# Variants of a minibinder against an Rrf2 family regulator

The target was an Rrf2 family transcriptional regulator from Acetobacteraceae.

Target sequence: MKRIATMYLRHDRALTAVSIMLDVAFHAGRSGVVSGADIAKRGNMLRRGIEPVLQALSRAALLDSVRGPKGGYRLGRPPRTITLHDIVRTVTEKRDADEESPNELSGKVLDPFWQTIDDEVAAKMTQVTLENLLRLAEDAGMTRPNRAPISFSI

Starting binder: SNLTKEERKAVLEVILKHYQEEKAGLEKRVEEAKKAGNGMAALEEIVSKIFVKFYQELIEETRKLLAQ

A model of the two together, with the target as the first chain:
């Protein structure tokens, strides 16, 4: 098994991915999308700087890319089905079986003791959904645009 | 695994320091988001607070392991 230990998670990578997902979930309407440029502008980030994250989230089916004159991004599935772990995994996964050498030290030094800790970290992230984050935003007094409830793409 | 008690303690201390540093960075981002006061800053504050809580739980769990 080749996976990056989530207990070494860096907050800056995770925060970027989760913020993008929450931004799309919060600003998308029933039939609308959120452009990559608007995401970058709201986050005070360069559009080029977030392109790899948008592509990774799309490959993971967490975002759906919509083409055309009003193209952009929308959620790939309902926010209640998207966990914090699903999102974080897209930015911490670096071992494709064929492209990455095994981690010589962490992979072999990290024995079952550390696997238990990593499993607990993953379990905690799995308990938080994108819908939970949306509710927290609403509870904090944020007003979503007066649009239809957020939905997944179909 | 065949880590000695001393080796486990040393690795746990490194992990604890990592979690403490990550939490501190997130607390700074929460503070910065409150100052900005715009809609995007509000979303970032929410996300950052979730991660602060997450790292706080990891710190507490790691401290329990160190006490054993």
């Amino acid at each position: 098994m080749k996976r990056i230990a989530t207990m070494y998670l860096r907050h800056d990578r995770a925060l970027t991915a989760v913020s993008i997902m929450l931004d799309v979930a919060f600003h998308a309407g029933r039939s609308g999308v959120v452009s990559g440029a608007d995401i970058a502008k709201r986050g005070n980030m360069l559009r080029r700087g977030i392109e790899p994250v948008l592509q990774a989230l799309s490959r993971a089916a967490l975002l759906d890319s919509v083409r055309g004159p009003k193209g952009g991004y929308r959620l790939g599935r309902p926010p209640r089905t998207i966990t914090l772990h699903d999102i974080v995994r897209t930015v911490t996964e670096k071992r494709d079986a064929d492209e990455e050498s095994p981690n010589e030290l962490s992979g072999k030094v990290l024995d079952p003791f550390w696997q238990t800790i990593d499993d607990e970290v993953a379990a905690k992230m799995t308990q938080v959904t994108l819908e939970n984050l949306l509710r927290l935003a609403e509870d904090a007094g944020m007003t979503r645009p007066n649009r239809a409830p957020i939905s997944f793409s179909i | 695994s065949n880590l000695t008690k001393e080796e486990r303690k040393a690795v746990l201390e490194v992990i604890l320091k990592h979690y403490q540093e990550e939490k501190a960075g997130l607390e700074k981002r929460v503070e910065e988001a409150k100052k900005a006061g715009n809609g995007m800053a509000a979303l970032e504050e929410i996300v950052s607070k979730i991660f602060v809580k997450f790292y706080q739980e990891l710190i507490e769990e790691t401290r329990k392991l160190l006490a054993q």

Every structure and binding outcome here was computed, and none was measured.

## Along the two binder helices

After L12→A/H18→D/E44→N, predicted affinity was about the same as for the starting design, which remained the incumbent. A12 gave up the leucine's packing against target F113 and W114. D18 traded target Y8 and a backbone hydrogen bond at L9 for I4, A5 and a backbone bond at A5, perhaps in compensation. Position 44 stayed peripheral.

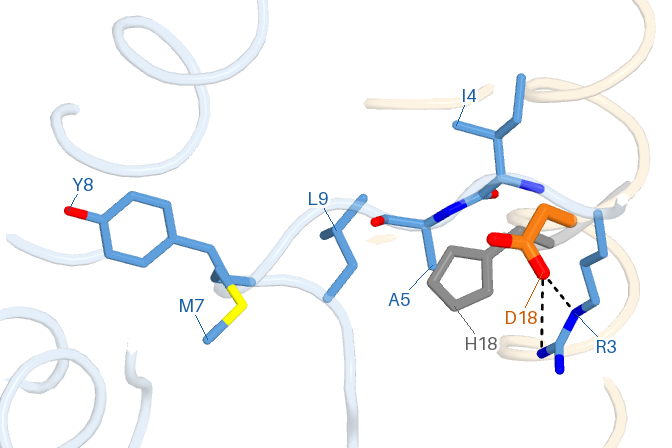
H18→D near target I4, A5, Y8 and L9, with the old side chain gray, the new one orange and target residues blue. The close-ups each come from a single predicted structure, whose polar contacts are dashed; the text follows the consensus of the predictions, so the two can differ.

Put simply, L58→A/L65→V left the binder predicted to stick about as tightly as before. A58 only grazed target V121, and V65 lost target I117. Binder V11 and I15 picked up target L110, possibly offsetting the smaller side chains. The edits were not kept.

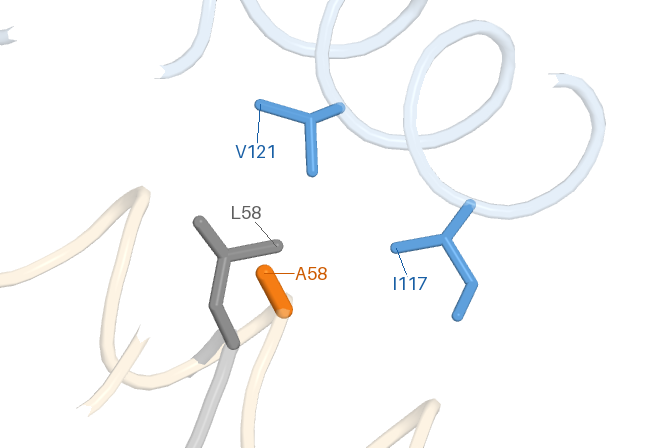
L58→A beside target I117 and V121.

Modelled binding under E22→D/V47→K/Y55→E was impaired. D22 kept a hydrogen bond to target H11 but lost its packing, E55 lost the bond to the target L9 backbone, and the binder shifted. K47 hydrogen-bonded to target S19, yet brought a charge beside the hydrophobic L15 and V18, a plausible cost.

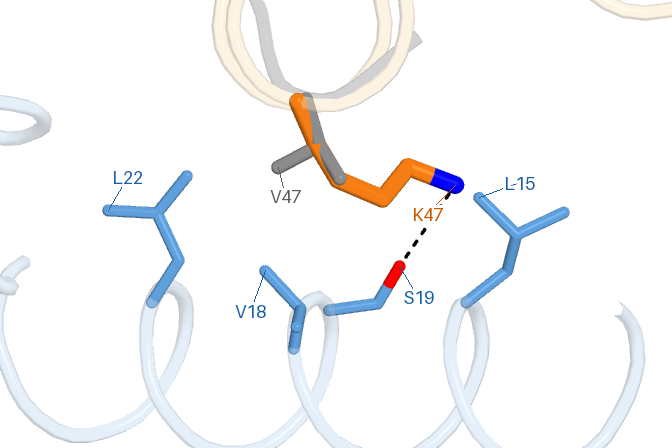
V47→K among target L15, V18, S19 and L22.

The binder with R8→V/Y19→F/Y55→L was a comparable predicted hit to the incumbent, which stayed. V8 largely withdrew from target F113. Replacing the tyrosines removed hydrogen bonds to the target backbone at M7 and L9, but F19 found target I117 and L55 lay against target L9, so nonpolar packing may have substituted.

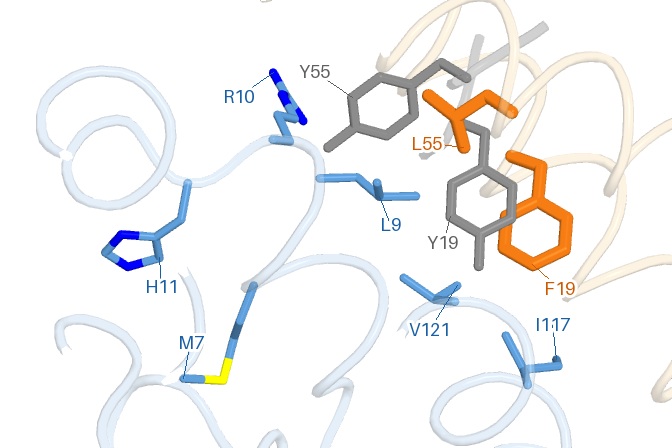
Y19→F/Y55→L with target M7, L9, I117 and V121.

## The hydrophobic face of the second helix

There was reason to expect weaker binding from S1→M/L26→F/L43→R. M1 remained marginal, F26 spread from target H11 to L9 and L15, and R43 added a salt bridge to target D23 while retaining L22 and M142. Those gains did not explain the decline, though elsewhere binder F51 lost target L84 and binder E22 lost its bond to the target H11 backbone.

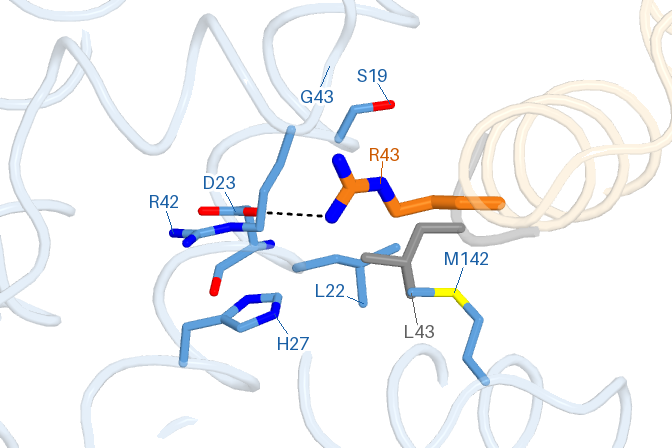
L43→R near target L22, D23 and M142.

After S1→M/Y19→F/F51→Y, computed affinity was lower. M1 made no lasting contact, and F19 exchanged target M7 for W114. Y51 left target V18, L84 and V88 for H11 and M125, keeping A14, as the binder moved. The added hydroxyl may have suited this particular arrangement poorly, but its effect was not isolated.

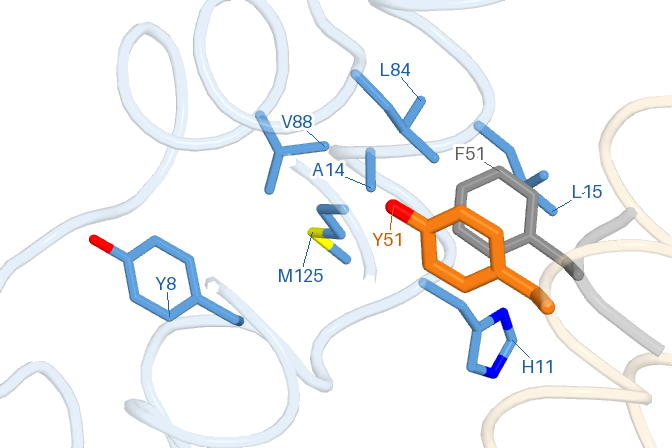
F51→Y among target H11, A14, L84, V88 and M125.

Put simply, G25→I/R29→L/I50→V was predicted to make the binder stick far more tightly, and this variant became the incumbent. I25 supplied a side chain to rest against target H11, which glycine had scarcely reached. L29 loosened contact with target L15, as did V50 with target L133 and L136. Replacing a helical glycine may have steadied the first helix, and valine may have eased the fit, but the contacts alone did not explain so large a gain.

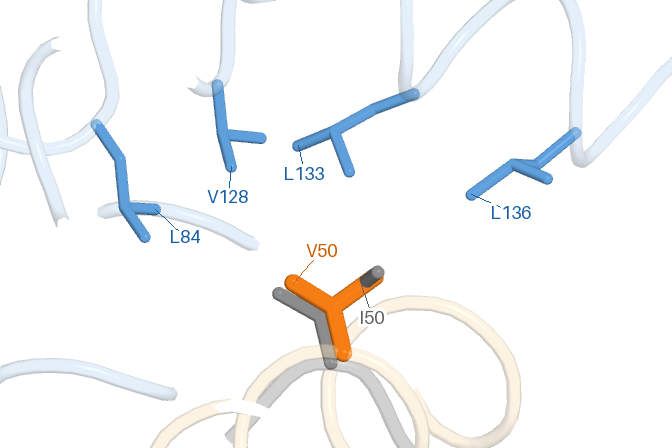
I50→V beside target L84, V128, L133 and L136.

Predicted binding under E22→P/L43→Y/F51→M was preserved, without displacing the incumbent. P22 lost the hydrogen bonds to target H11, Y43 stayed against target L22, D23 and M142, and M51 left the phenylalanine's hydrophobic pocket for target M125. Proline usually strains a helix, so the tolerance was surprising. New contacts with target W114 and I117 in a shifted pose may have compensated.

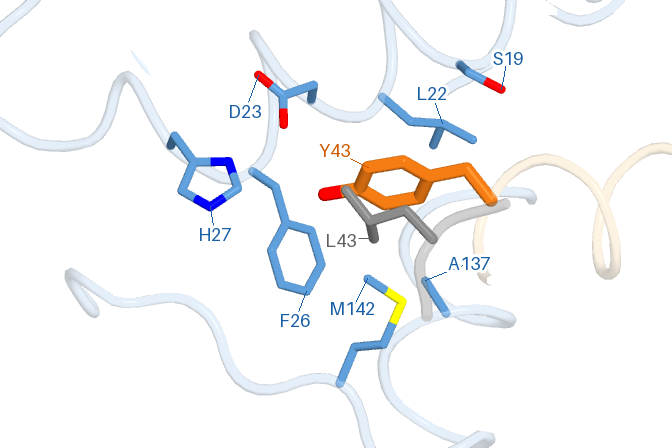
L43→Y with target S19, L22, D23 and M142.

The binder with I46→Y/L58→M/E61→K was a far weaker predicted hit than the incumbent. Y46 kept target L136 but traded A137 for L133, while nearby binder A42 lost target M142, suggesting that the ring fitted poorly. M58 held target V121 but lost K124. K61 bridged to target E120 and now faced the like charge of K124, merely swapping which neighbor attracted and which repelled.

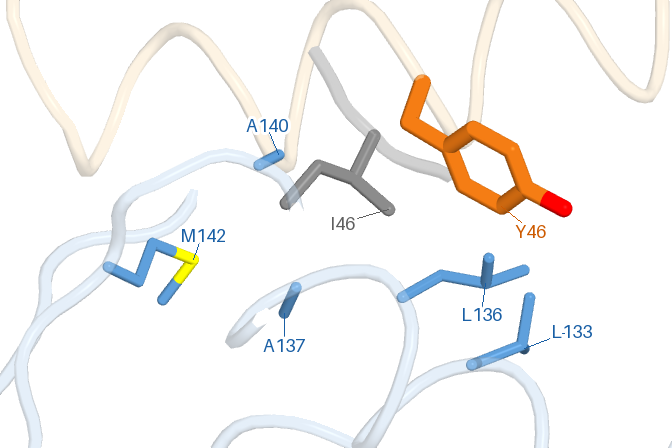
I46→Y near target L133, L136, A137 and M142.

There was reason to expect much weaker binding from V14→Y/G39→A/V50→D. Y14 gained target W114, and A39 remained at the fringe of target M142. D50 abandoned light contact with target L133 and L136 for a salt bridge to K124, and the binder was repositioned. A carboxylate in such nonpolar surroundings probably cost more than the bridge returned.

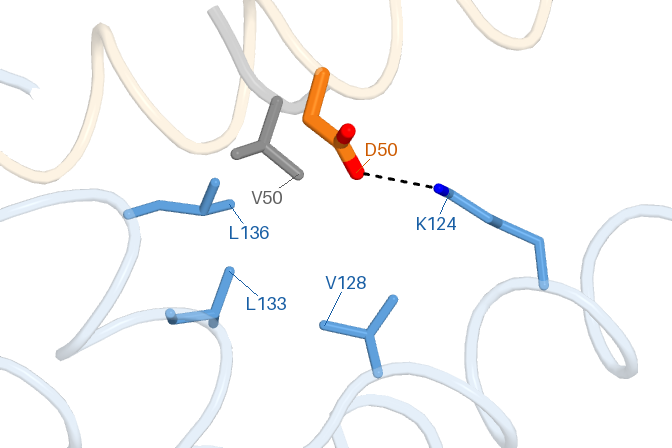
V50→D among target K124, V128, L133 and L136.

## The core, its flanks and the connecting loop

After I25→G/L26→W/F51→Y, predicted affinity was higher, and all three edits were carried forward. G25 lost target H11, the larger W26 reached target L15, and Y51 kept target L84 while exchanging A14, L15 and V18 for M125. The binder resettled, with I15 and H18 gaining target I117 as R8, V11 and L12 released the target's F113 and W114 patch. The same tyrosine had appeared in a losing variant, so either its setting mattered or the other edits decided the outcome.

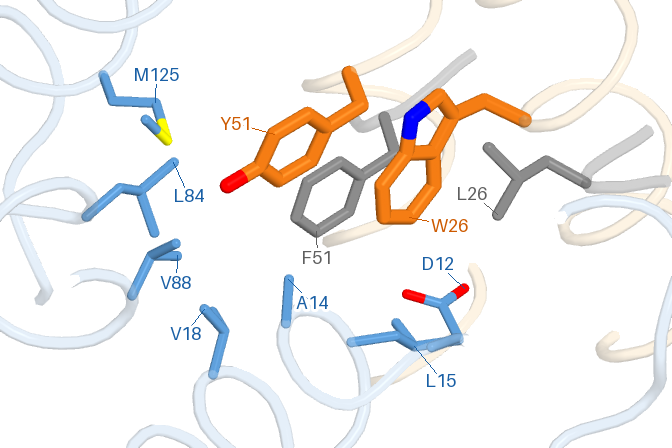
F51→Y/L26→W with target L15, V18, L84 and M125.

Put simply, G39→D/I46→L/Y55→L made the modelled binder stick less tightly. D39 retained the loop's backbone hydrogen bond with target R42, and L46 added target L133. L55 moved from target V121 to L9, while binder Y51 lost target L84. That disturbance of the core may have mattered, although Y55→L had been tolerated earlier.

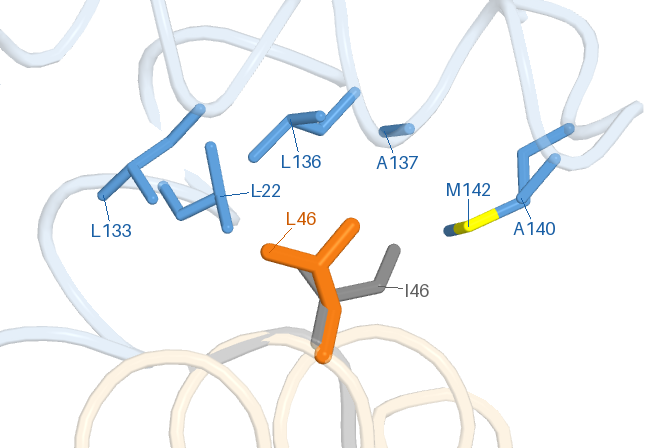
I46→L beside target L133, L136 and A137.

Computed binding under G25→I/F54→I was improved, giving a new incumbent. I25 restored packing against target H11. I54 kept target K124 and M125 but released L84 and V128, while binder V50 gained target V128 and L133, and binder L58 gained target V121. Removing the ring may have let its neighbors seat more closely, though either edit could have supplied the gain.

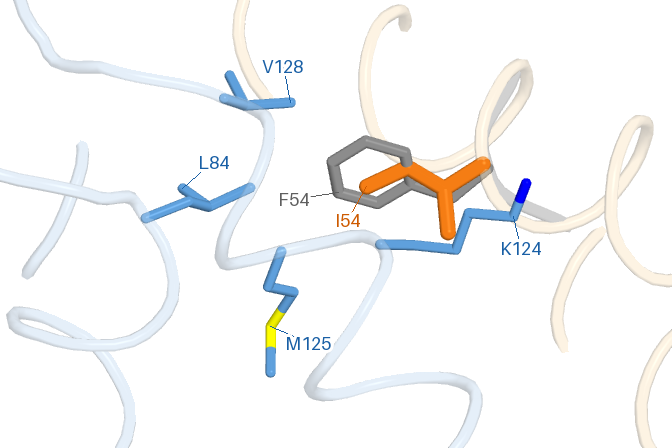
F54→I among target L84, K124, M125 and V128.

The binder with I25→K/L43→Y/L58→E was a weaker predicted hit than the incumbent. K25 only brushed target H11, whereas Y43 extended to target S19 and F26. E58 formed a salt bridge with target K124 but lost V121 and sat near the negative E120. Since L43→Y had featured in a neutral variant, lost packing and charge repulsion seemed the likelier causes.

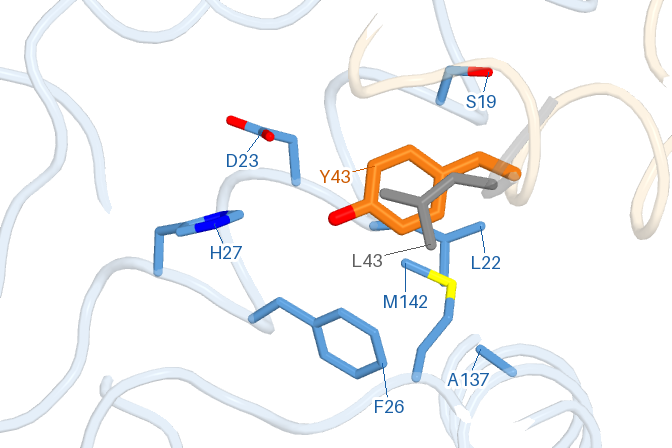
L43→Y near target S19, L22, D23, F26 and M142.

There was reason to expect far weaker binding from H18→E/V50→L/L58→E. E18 held target W114 but lost I117, and L50 held target V128 but lost L133. E58 again gave up target V121 for a place between K124 and E120, and binder I54 lost target M125. Nonpolar contact thinned along both helices, which may account for the size of the drop.

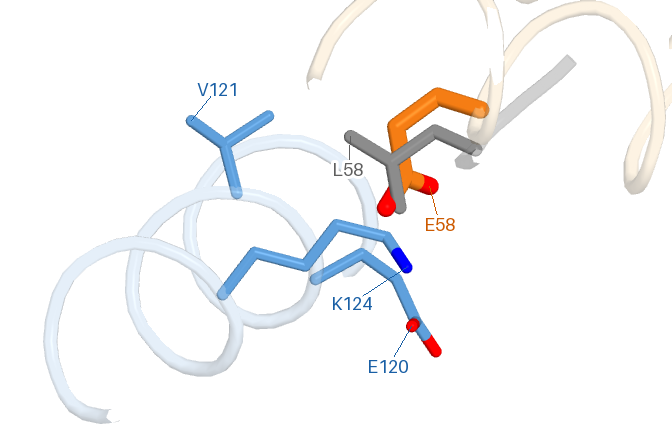
L58→E with target E120, V121 and K124.

After I15→Y/V47→I/Y51→F, predicted affinity was about the same, and the incumbent stood. Y15 added target T116 to I117, and I47 added target S19 and L22 to L15 and V18. F51 met target L84 and M125 just as tyrosine had, suggesting that the hydroxyl contributed little here.

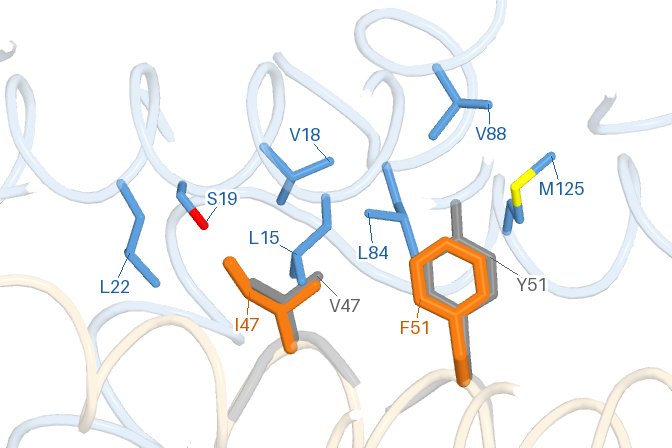
V47→I/Y51→F among target L15, V18, L22, L84 and M125.

Modelled binding under I25→Y/G39→A/V47→H was severely impaired. Y25 still met target H11, and H47 still met target L15 and V18, though with a polar ring. The clearer change was around the loop: binder residues 39 and 40 lost their backbone hydrogen bonds to target R42, and binder N38 lost target G43 and N44. Alanine may have restricted the turn, or histidine may have wedged the helix away.

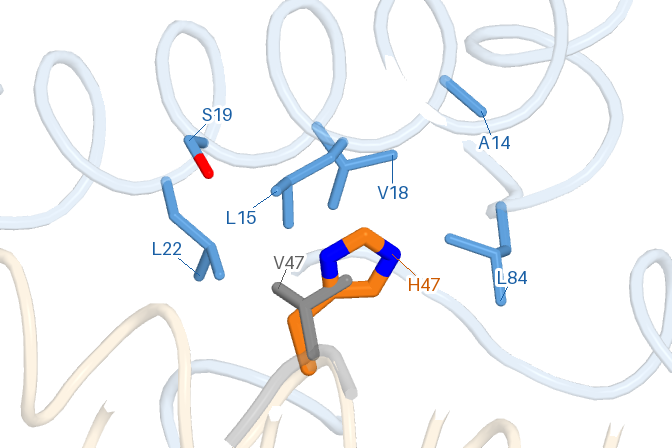
V47→H beside target L15, V18, S19 and L22.

## The interface as a whole

The best design was the incumbent produced by G25→I/F54→I. It differed from the start by G25→I/L26→W/R29→L/I50→V/F51→Y/F54→I and was predicted to bind far better, with a confidently modelled interface.

Final binder: SNLTKEERKAVLEVILKHYQEEKAIWEKLVEEAKKAGNGMAALEEIVSKVYVKIYQELIEETRKLLAQ

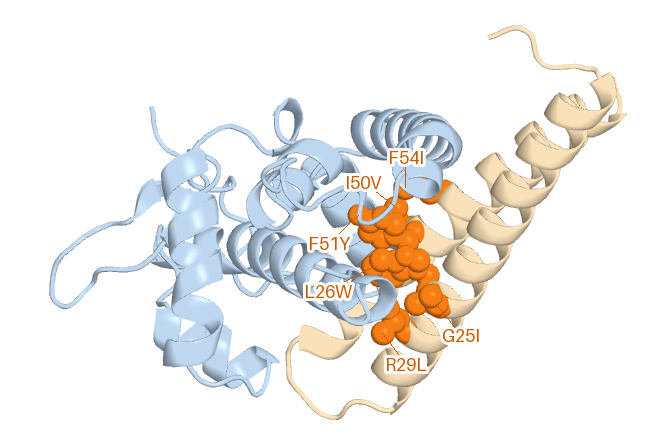
The final complex, with the target pale blue, the binder pale orange and side chains that differ from the start as orange spheres.

The predictions favored a second helix with a hydrophobic face of mostly moderate size: L43 against target L22 and M142, I46 against target L136 and A137, valine or isoleucine at 47 against target L15 and V18, and V50 against target V128 and L133. Tyrosine or phenylalanine at 51, with I54, Y55 and L58, covered the target's L84, M125 and V121 surface. On the first helix, they favored I25 and W26 over target H11 and L15, with binder I15, H18 and Y19 around target I117. In the loop, they favored G39, its backbone bonded to target R42.

They disfavored variants with charged or polar residues at binder positions 47 and 50, arginine at 43, glutamate at 58, or replacements of I46 or G39. Because edits always came in groups, these preferences remain inferences. The recurring lesson was that variants gaining a salt bridge by putting a charge on the hydrophobic face were predicted to bind more weakly.